# Side-chain preferences of a minibinder against a YhcG N-terminal domain-containing protein

A helical phenylalanine, accompanied by tyrosines and aliphatic side chains, marked the site studied on the YhcG N-terminal domain-containing protein from Pseudomonadota. Polar and charged residues, including a loop arginine, completed the surface.

Target sequence: MNASSVPGSTTDDRFNEVLALIQSAKQQAMQAVNTQLIELYWQVGAYISRKLEKAEWGDSVVSQLAEHLAQTQPGLRGFTRSNLFRMRQFYETYHAEEKVAPLVRQLSWSHNLIIFH

Starting minibinder, 89 residues: SQVERYLAEVRREARGIAAQLSPRVRRKFYRALERVLEAMARNDKERALSIVNELLYEVSDDDDAMLPLSAFYVHVLLIFARRAEAANQ

Backbone model:
Amino acid sequence: MNASSVPGSTTDDRFNEVLALIQSAKQQAMQAVNTQLIELYWQVGAYISRKLEKAEWGDSVVSQLAEHLAQTQPGLRGFTRSNLFRMRQFYETYHAEEKVAPLVRQLSWSHNLIIFH
Amino acid sequence: SQVERYLAEVRREARGIAAQLSPRVRRKFYRALERVLEAMARNDKERALSIVNELLYEVSDDDDAMLPLSAFYVHVLLIFARRAEAANQ
């Protein structure tokens, strides 16, 4: 307990330790959410890249996927046709980079087994 | 210097990222970029990535910003990985 709090201060020093804990937890949670988003973009991009490379999909199938997601997933945002192709480009740009791919794959290990079956 | 080359590369990548952003998010991105470059100049990986994470959270209402900013995050991460490898040789 900090007995040196100054009366009339807009900052209450008694709470500095708990405020630091709250901010640290918030930043860790934000980082965890953003890491999951990166992993999601990577996995979707990898899937699309594979389907187009193998000629199992044409570009029109990617557009149809975007339309289908918009119609069936009303809370899902950011999966437009252009963004799906950008996810593919994101994967292809960094997949060849030796240092990035192992890190991203390690983060998505369990989900990669589900997606690439 | 090698650090200056890495910072120049990040600035070049940042221009491509900014072109994909709305004017509102682009302004926020350029402000964050200067802080990221300062952290990178000090080899402070945690701070550089934290700044990008804060930006991603701040603009999470903009669906079109999330993917370009995620790509920027990965680029910053890549630069730190390259620097770490170069330092070990």

All structures and binding outcomes were predicted by computer, and none was measured. Each mutant was compared with the current lead, initially the starting design, and a mutation was carried forward only where stated.

## Helices 3 and 4 of the binder

With Asp63Glu, early in helix 4, the complex was predicted to be about as stable as before. The aspartate lay against target Arg77 and Gly78 and formed a salt bridge with the arginine. Glutamate exchanged that bridge for a hydrogen bond to the Gly78 backbone, perhaps an even trade.

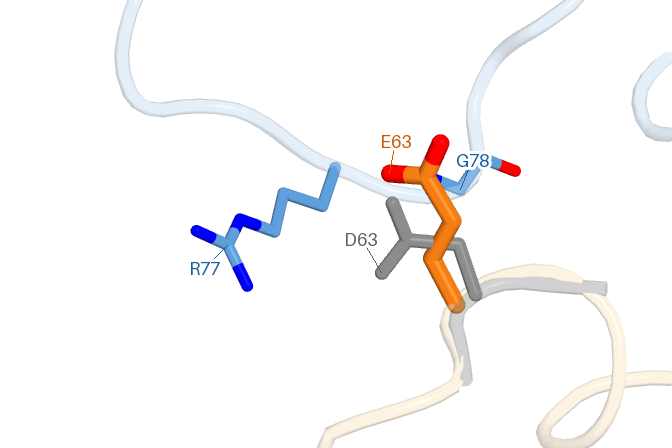
Asp63Glu beside target Arg77 and Gly78, with the old side chain gray, the new one orange and target residues blue. Throughout, dashed lines are the polar contacts of just the one model drawn; only those that persist from model to model count as bonds in the text.

Asn53Ser, in helix 3, left the binder's predicted potency essentially unchanged. Asparagine rested on target Gln31 and hydrogen-bonded to Asn34, whereas the shorter serine hardly reached either. Those contacts therefore seemed dispensable.

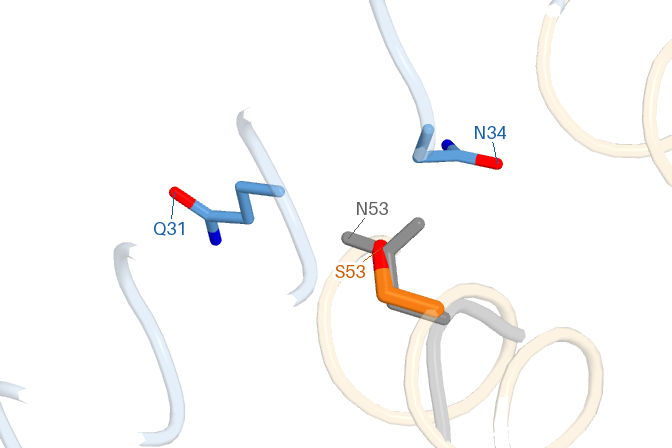
Asn53Ser with target Gln31 and Asn34.

When Ala71Ser was made in helix 4, modelled binding held steady. Serine stayed against target Phe90 and added a hydrogen bond to Tyr94, while binder Leu77 lost contact with target Leu103. A small hydroxyl group apparently fitted without net benefit.

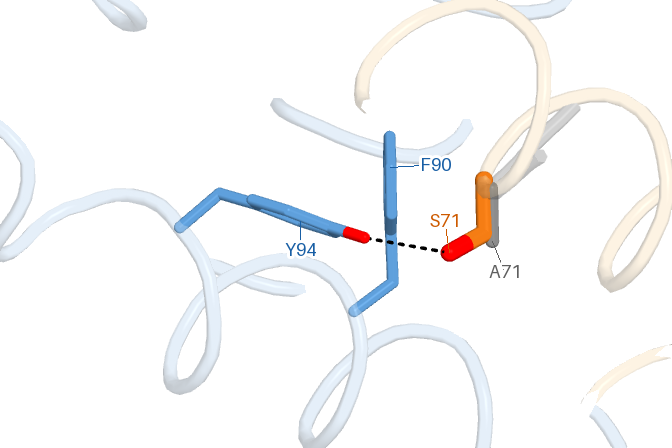
Ala71Ser with target Phe90 and Tyr94.

The complex carrying Tyr57Trp, in helix 3, had much the same computed stability. Tyrosine leaned on target Met30. The larger indole also reached Val33 and Asn34, with hydrogen bonds to Asn34 and the Met30 backbone, but binder Asp63 parted from target Gly78.

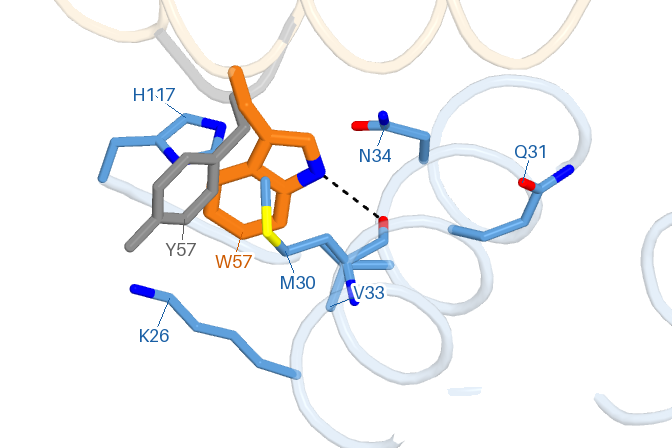
Tyr57Trp with target residues including Met30, Val33 and Asn34.

## Along helix 4

Leu78Met rendered the binder more potent in the prediction and was carried forward. Leucine contacted target Glu97 and Val100, and the longer, flexible methionine also reached Tyr94, an aromatic partner suited to its sulfur. Elsewhere, binder Ser60 gained a backbone hydrogen bond to target Arg77, while binder Ser70 and Val74 met target Ile38 and Val104, respectively, suggesting a better-seated helix.

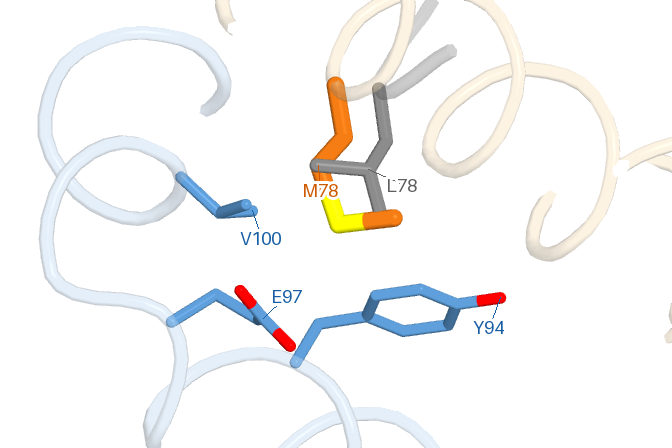
Leu78Met with target Tyr94, Glu97 and Val100.

When Ser70Tyr was introduced, predicted binding fell sharply. Serine had fitted against target Ile38 and Tyr41, where a phenol ring probably lacked room. The mutant could not be placed reliably on the target, so its contacts remained unknown.

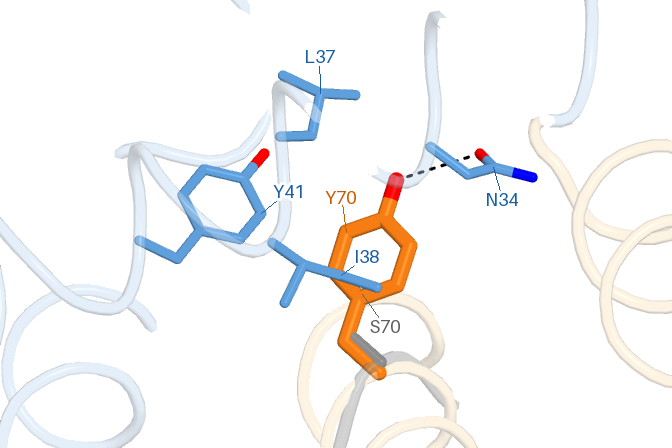
Ser70Tyr with target Asn34, Leu37, Ile38 and Tyr41.

With Met78Lys, the complex was expected to be less stable. Lysine still touched target Tyr94, Glu97 and Val100 and formed a salt bridge with Glu97, but binder Arg82 lost its own bridge to that glutamate. The mutation may simply have replaced an existing ion pair while bringing charge to a partly hydrophobic patch.

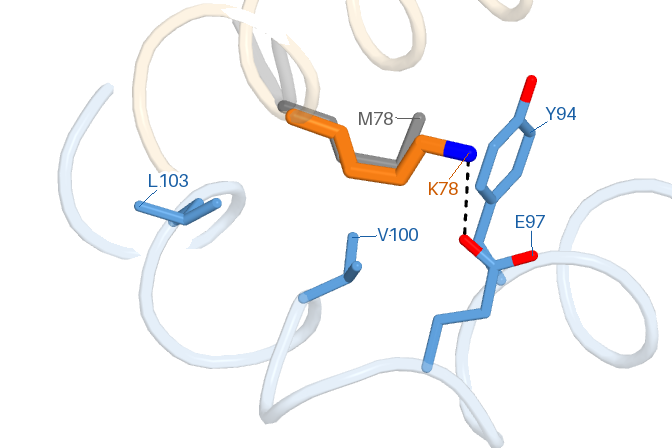
Met78Lys with target Tyr94, Glu97, Val100 and Leu103.

Asp63Glu, now made alongside Met78, lowered predicted potency. Glutamate still touched target Arg77 but lost the salt bridge and the Gly78 contact, this time without a compensating hydrogen bond. Binder Ser60, Ser70 and Glu85 also lost their respective hydrogen bond, packing and salt bridge with target Arg77, Ile38 and Lys99. The effect evidently depended on the surrounding sequence.

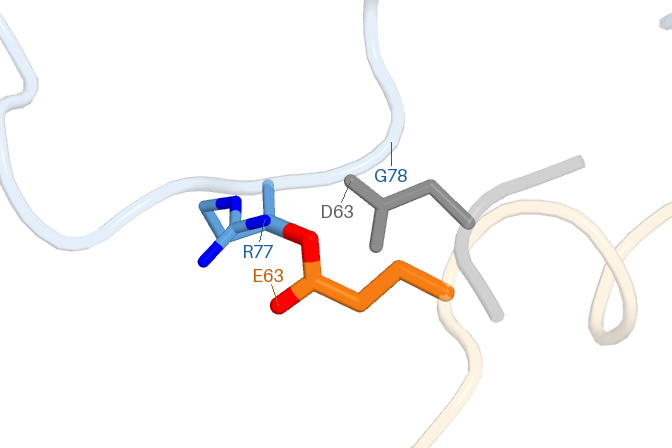
Asp63Glu with target Arg77 and Gly78.

When Asp64Asn was made, computed binding went down. Aspartate only grazed target Asn83, asparagine grazed Asn83 and Arg86, and binder Ser70 left target Ile38. These faint contacts explained little, although removing a negative charge near target Arg86 may have mattered.

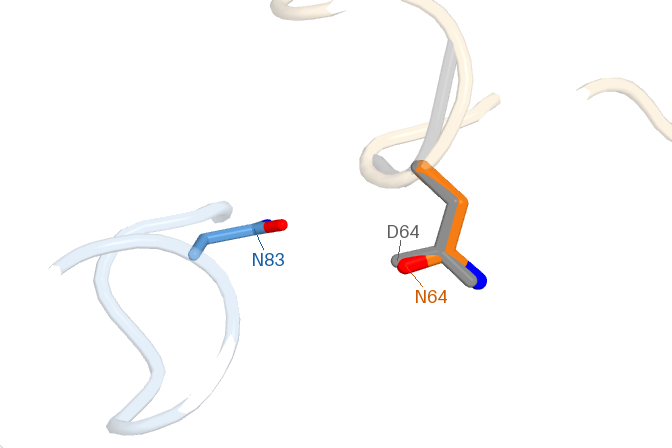
Asp64Asn with target Asn83.

Once the binder acquired Glu85Asp, late in helix 4, the modelled complex was about as stable as before. Both acids lay against target Lys99 and formed a salt bridge with it, so either length seemed adequate, even though binder Ser70 lost contact with target Ile38.

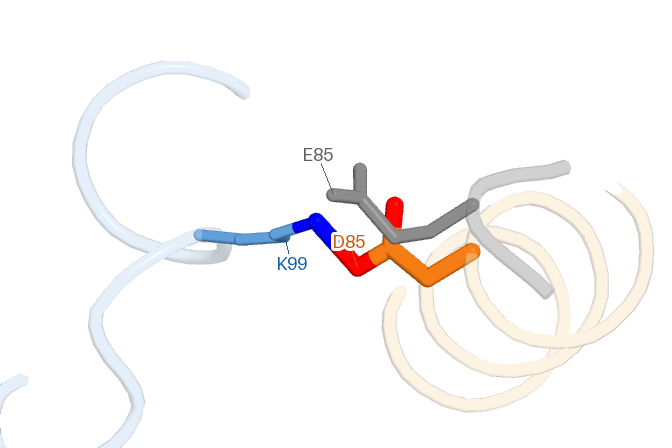
Glu85Asp with target Lys99.

Ala71Tyr made the binder less potent in the prediction. Tyrosine remained on target Phe90, and binder Asp63 gained a backbone hydrogen bond to target Asn83. However, binder Glu13 and His75 lost their contacts with target Tyr94, and binder Ser60 its bond to target Arg77. Since serine had been tolerated here, the ring's bulk was the likely cause.

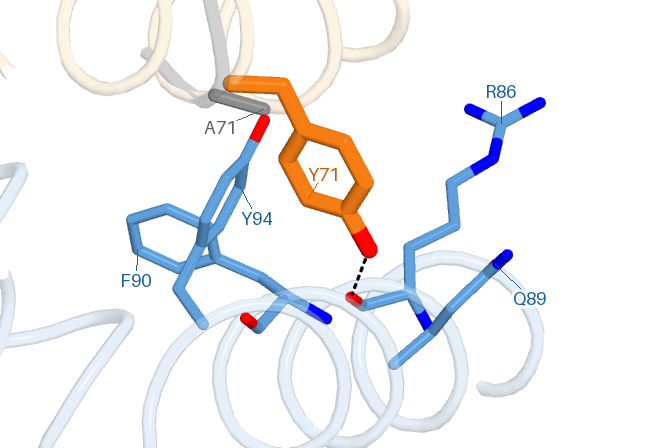
Ala71Tyr with target Arg86, Gln89, Phe90 and Tyr94.

## Helix 3 and the start of helix 4

When Asn53Asp was introduced, predicted binding stayed about level. Aspartate kept the contact with target Gln31 and the backbone hydrogen bond to Asn34, but lost the other bond to Asn34. Binder Leu77 meanwhile reached target Leu107. As with serine, the amide appeared unnecessary.

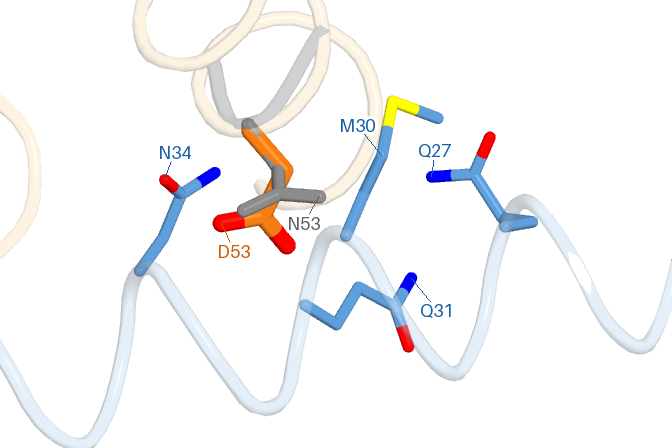
Asn53Asp with target Gln27, Met30, Gln31 and Asn34.

With Asp63Trp, the complex was computed to be less stable. Tryptophan lay on target Arg77 without the salt bridge or the Gly78 contact. Binder Tyr57 gained a hydrogen bond to target Lys26, but binder Ser60, Ser70 and Val74 lost the contacts that had arrived with Met78. A compact acid seemed to suit this target loop better than a large neutral ring.

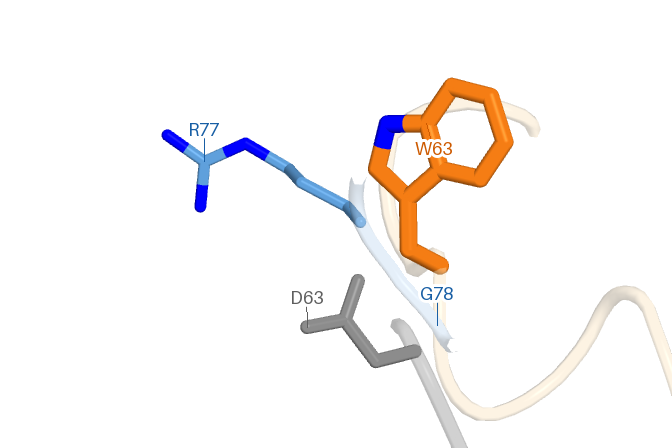
Asp63Trp with target Arg77 and Gly78.

Leu56Met, in helix 3, raised predicted potency and joined Met78 in the current lead. Both side chains rested on target Asn34. Binder Met66 gained contact with target Leu37, while binder Asp63 left target Gly78. Methionine's flexibility may have allowed a small repacking, but its own contacts did not explain the gain.

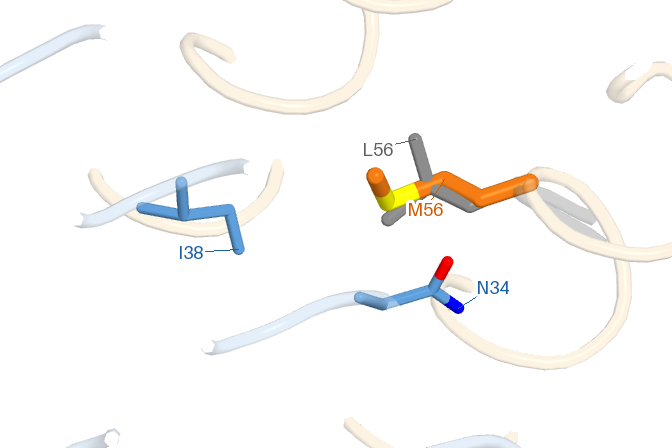
Leu56Met with target Asn34 and Ile38.

When Glu54Val was made in the same helix, modelled binding scarcely moved. Glutamate merely brushed target Gln27 and Met30, and valine only Met30, consistent with a peripheral position.

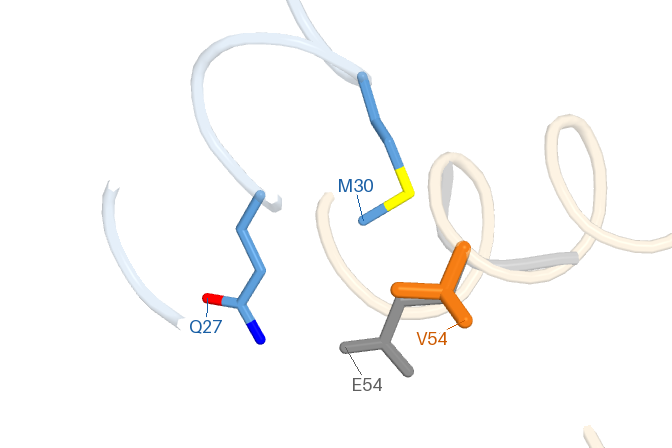
Glu54Val with target Gln27 and Met30.

## The nonpolar surfaces of the target helices

The complex carrying Leu77Pro was predicted to be far less stable. Leucine sat against target Leu103, which proline hardly reached, and binder His75 lost contact with target Tyr94. Proline lacks the amide hydrogen needed for helical hydrogen bonding, so it probably also distorted helix 4.

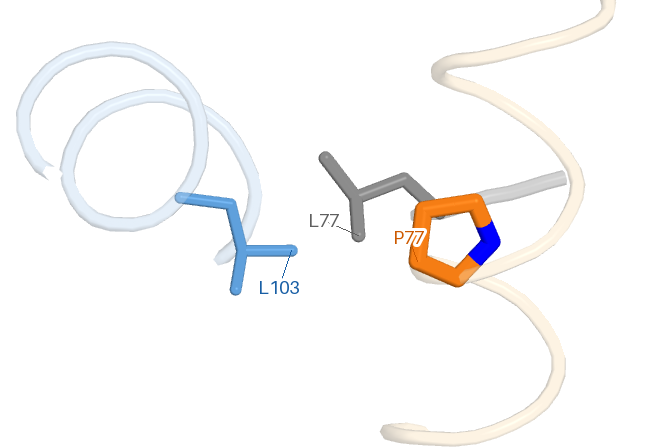
Leu77Pro with target Leu103.

Leu67Val, in helix 4, rendered the binder more potent in the model and was kept in the current lead. Leucine touched target Tyr41, Asn83, Arg86, Met87 and Phe90, of which valine retained Tyr41, Arg86 and Met87. Binder Asn53, Met56 and Asp63 gained packing against target Asn34, Ile38 and Gly78, respectively, although binder Met66 left target Leu37. The smaller side chain may have let the surrounding surfaces settle closer together.

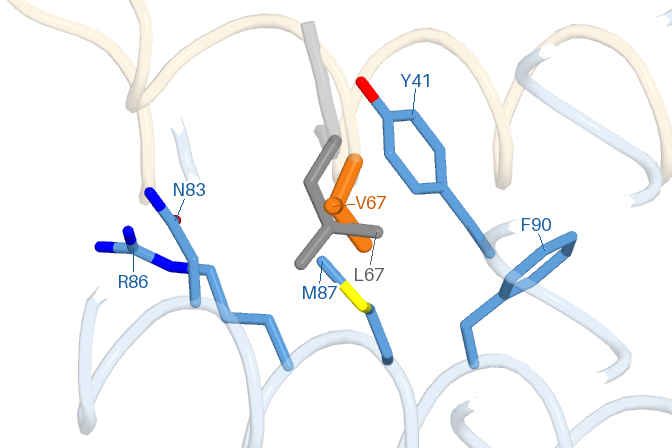
Leu67Val with target Tyr41, Asn83, Arg86, Met87 and Phe90.

When Tyr57Ala was introduced, predicted binding remained much the same. Alanine still touched target Met30, although binder Asn53 no longer packed against target Asn34. Together with the tryptophan mutant, this suggested that size mattered little here.

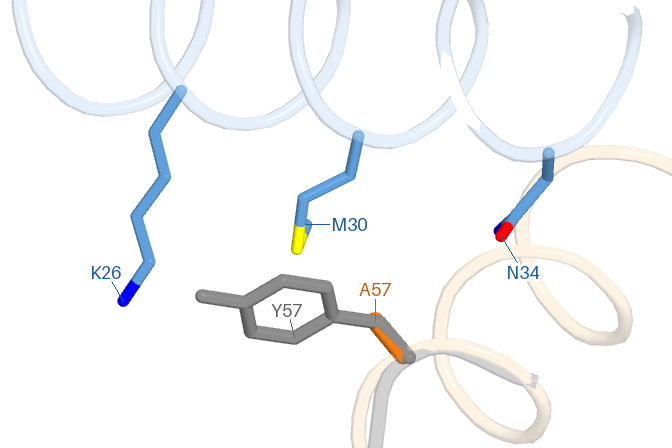
Tyr57Ala with target Lys26, Met30 and Asn34.

With Ser70Gln, the complex was expected to be much less stable. Serine touched target Ile38, whereas glutamine also reached Leu37 and Tyr41 and hydrogen-bonded to Asn34. Binder Ala71, Val74 and Leu77 gained contacts too. However, binder Asn53 lost its backbone hydrogen bond to target Asn34, binder Met56 its packing against target Ile38, and binder Asp64 a hydrogen bond to target Asn83. As with tyrosine, a larger residue probably could not fit without disturbing the interface.

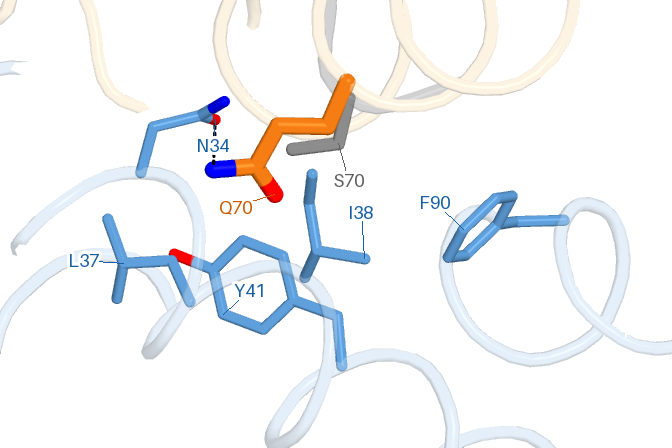
Ser70Gln with target Asn34, Leu37, Ile38, Tyr41 and Phe90.

## The interface as a whole

The best design combined Leu56Met, Leu67Val and Leu78Met, and was predicted to bind far better than the starting design, with a confidently modelled interface.

Final sequence: SQVERYLAEVRREARGIAAQLSPRVRRKFYRALERVLEAMARNDKERALSIVNELMYEVSDDDDAMVPLSAFYVHVLMIFARRAEAANQ

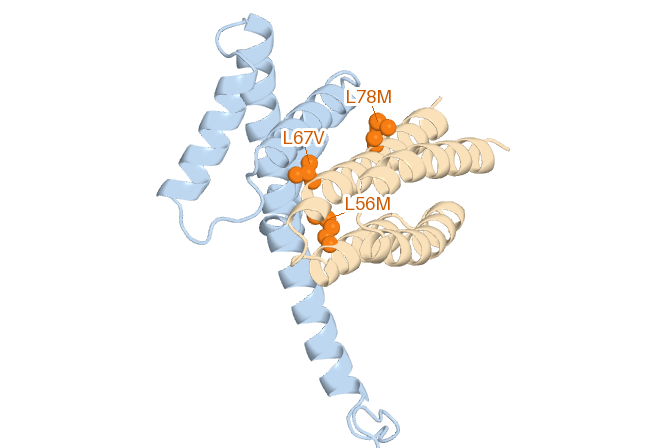
The final complex, with the target pale blue, the binder pale orange and side chains that differ from the start as orange spheres.

The predictions favored an interface carried mainly by binder helix 4, with hydrophobic side chains matched to the available space. Compact valine suited position 67, against target Tyr41 and Met87, and flexible, uncharged methionine suited position 78, against target Tyr94 and Val100. Small residues were preferred at 70 and 71, facing target Ile38 and Phe90, while leucine at 77 covered target Leu103.

Around this core, the predictions favored aspartates at binder positions 63 and 64, paired in the final model with target Arg77 and Arg86, and accepted either acid at 85 opposite target Lys99. In helix 3, methionine was preferred at 56, whereas 53, 54 and 57 tolerated the mutations tried. The changes to avoid were bulk at 70 or 71, lysine at 78, a larger residue at 63, loss of charge at 64 and proline at 77.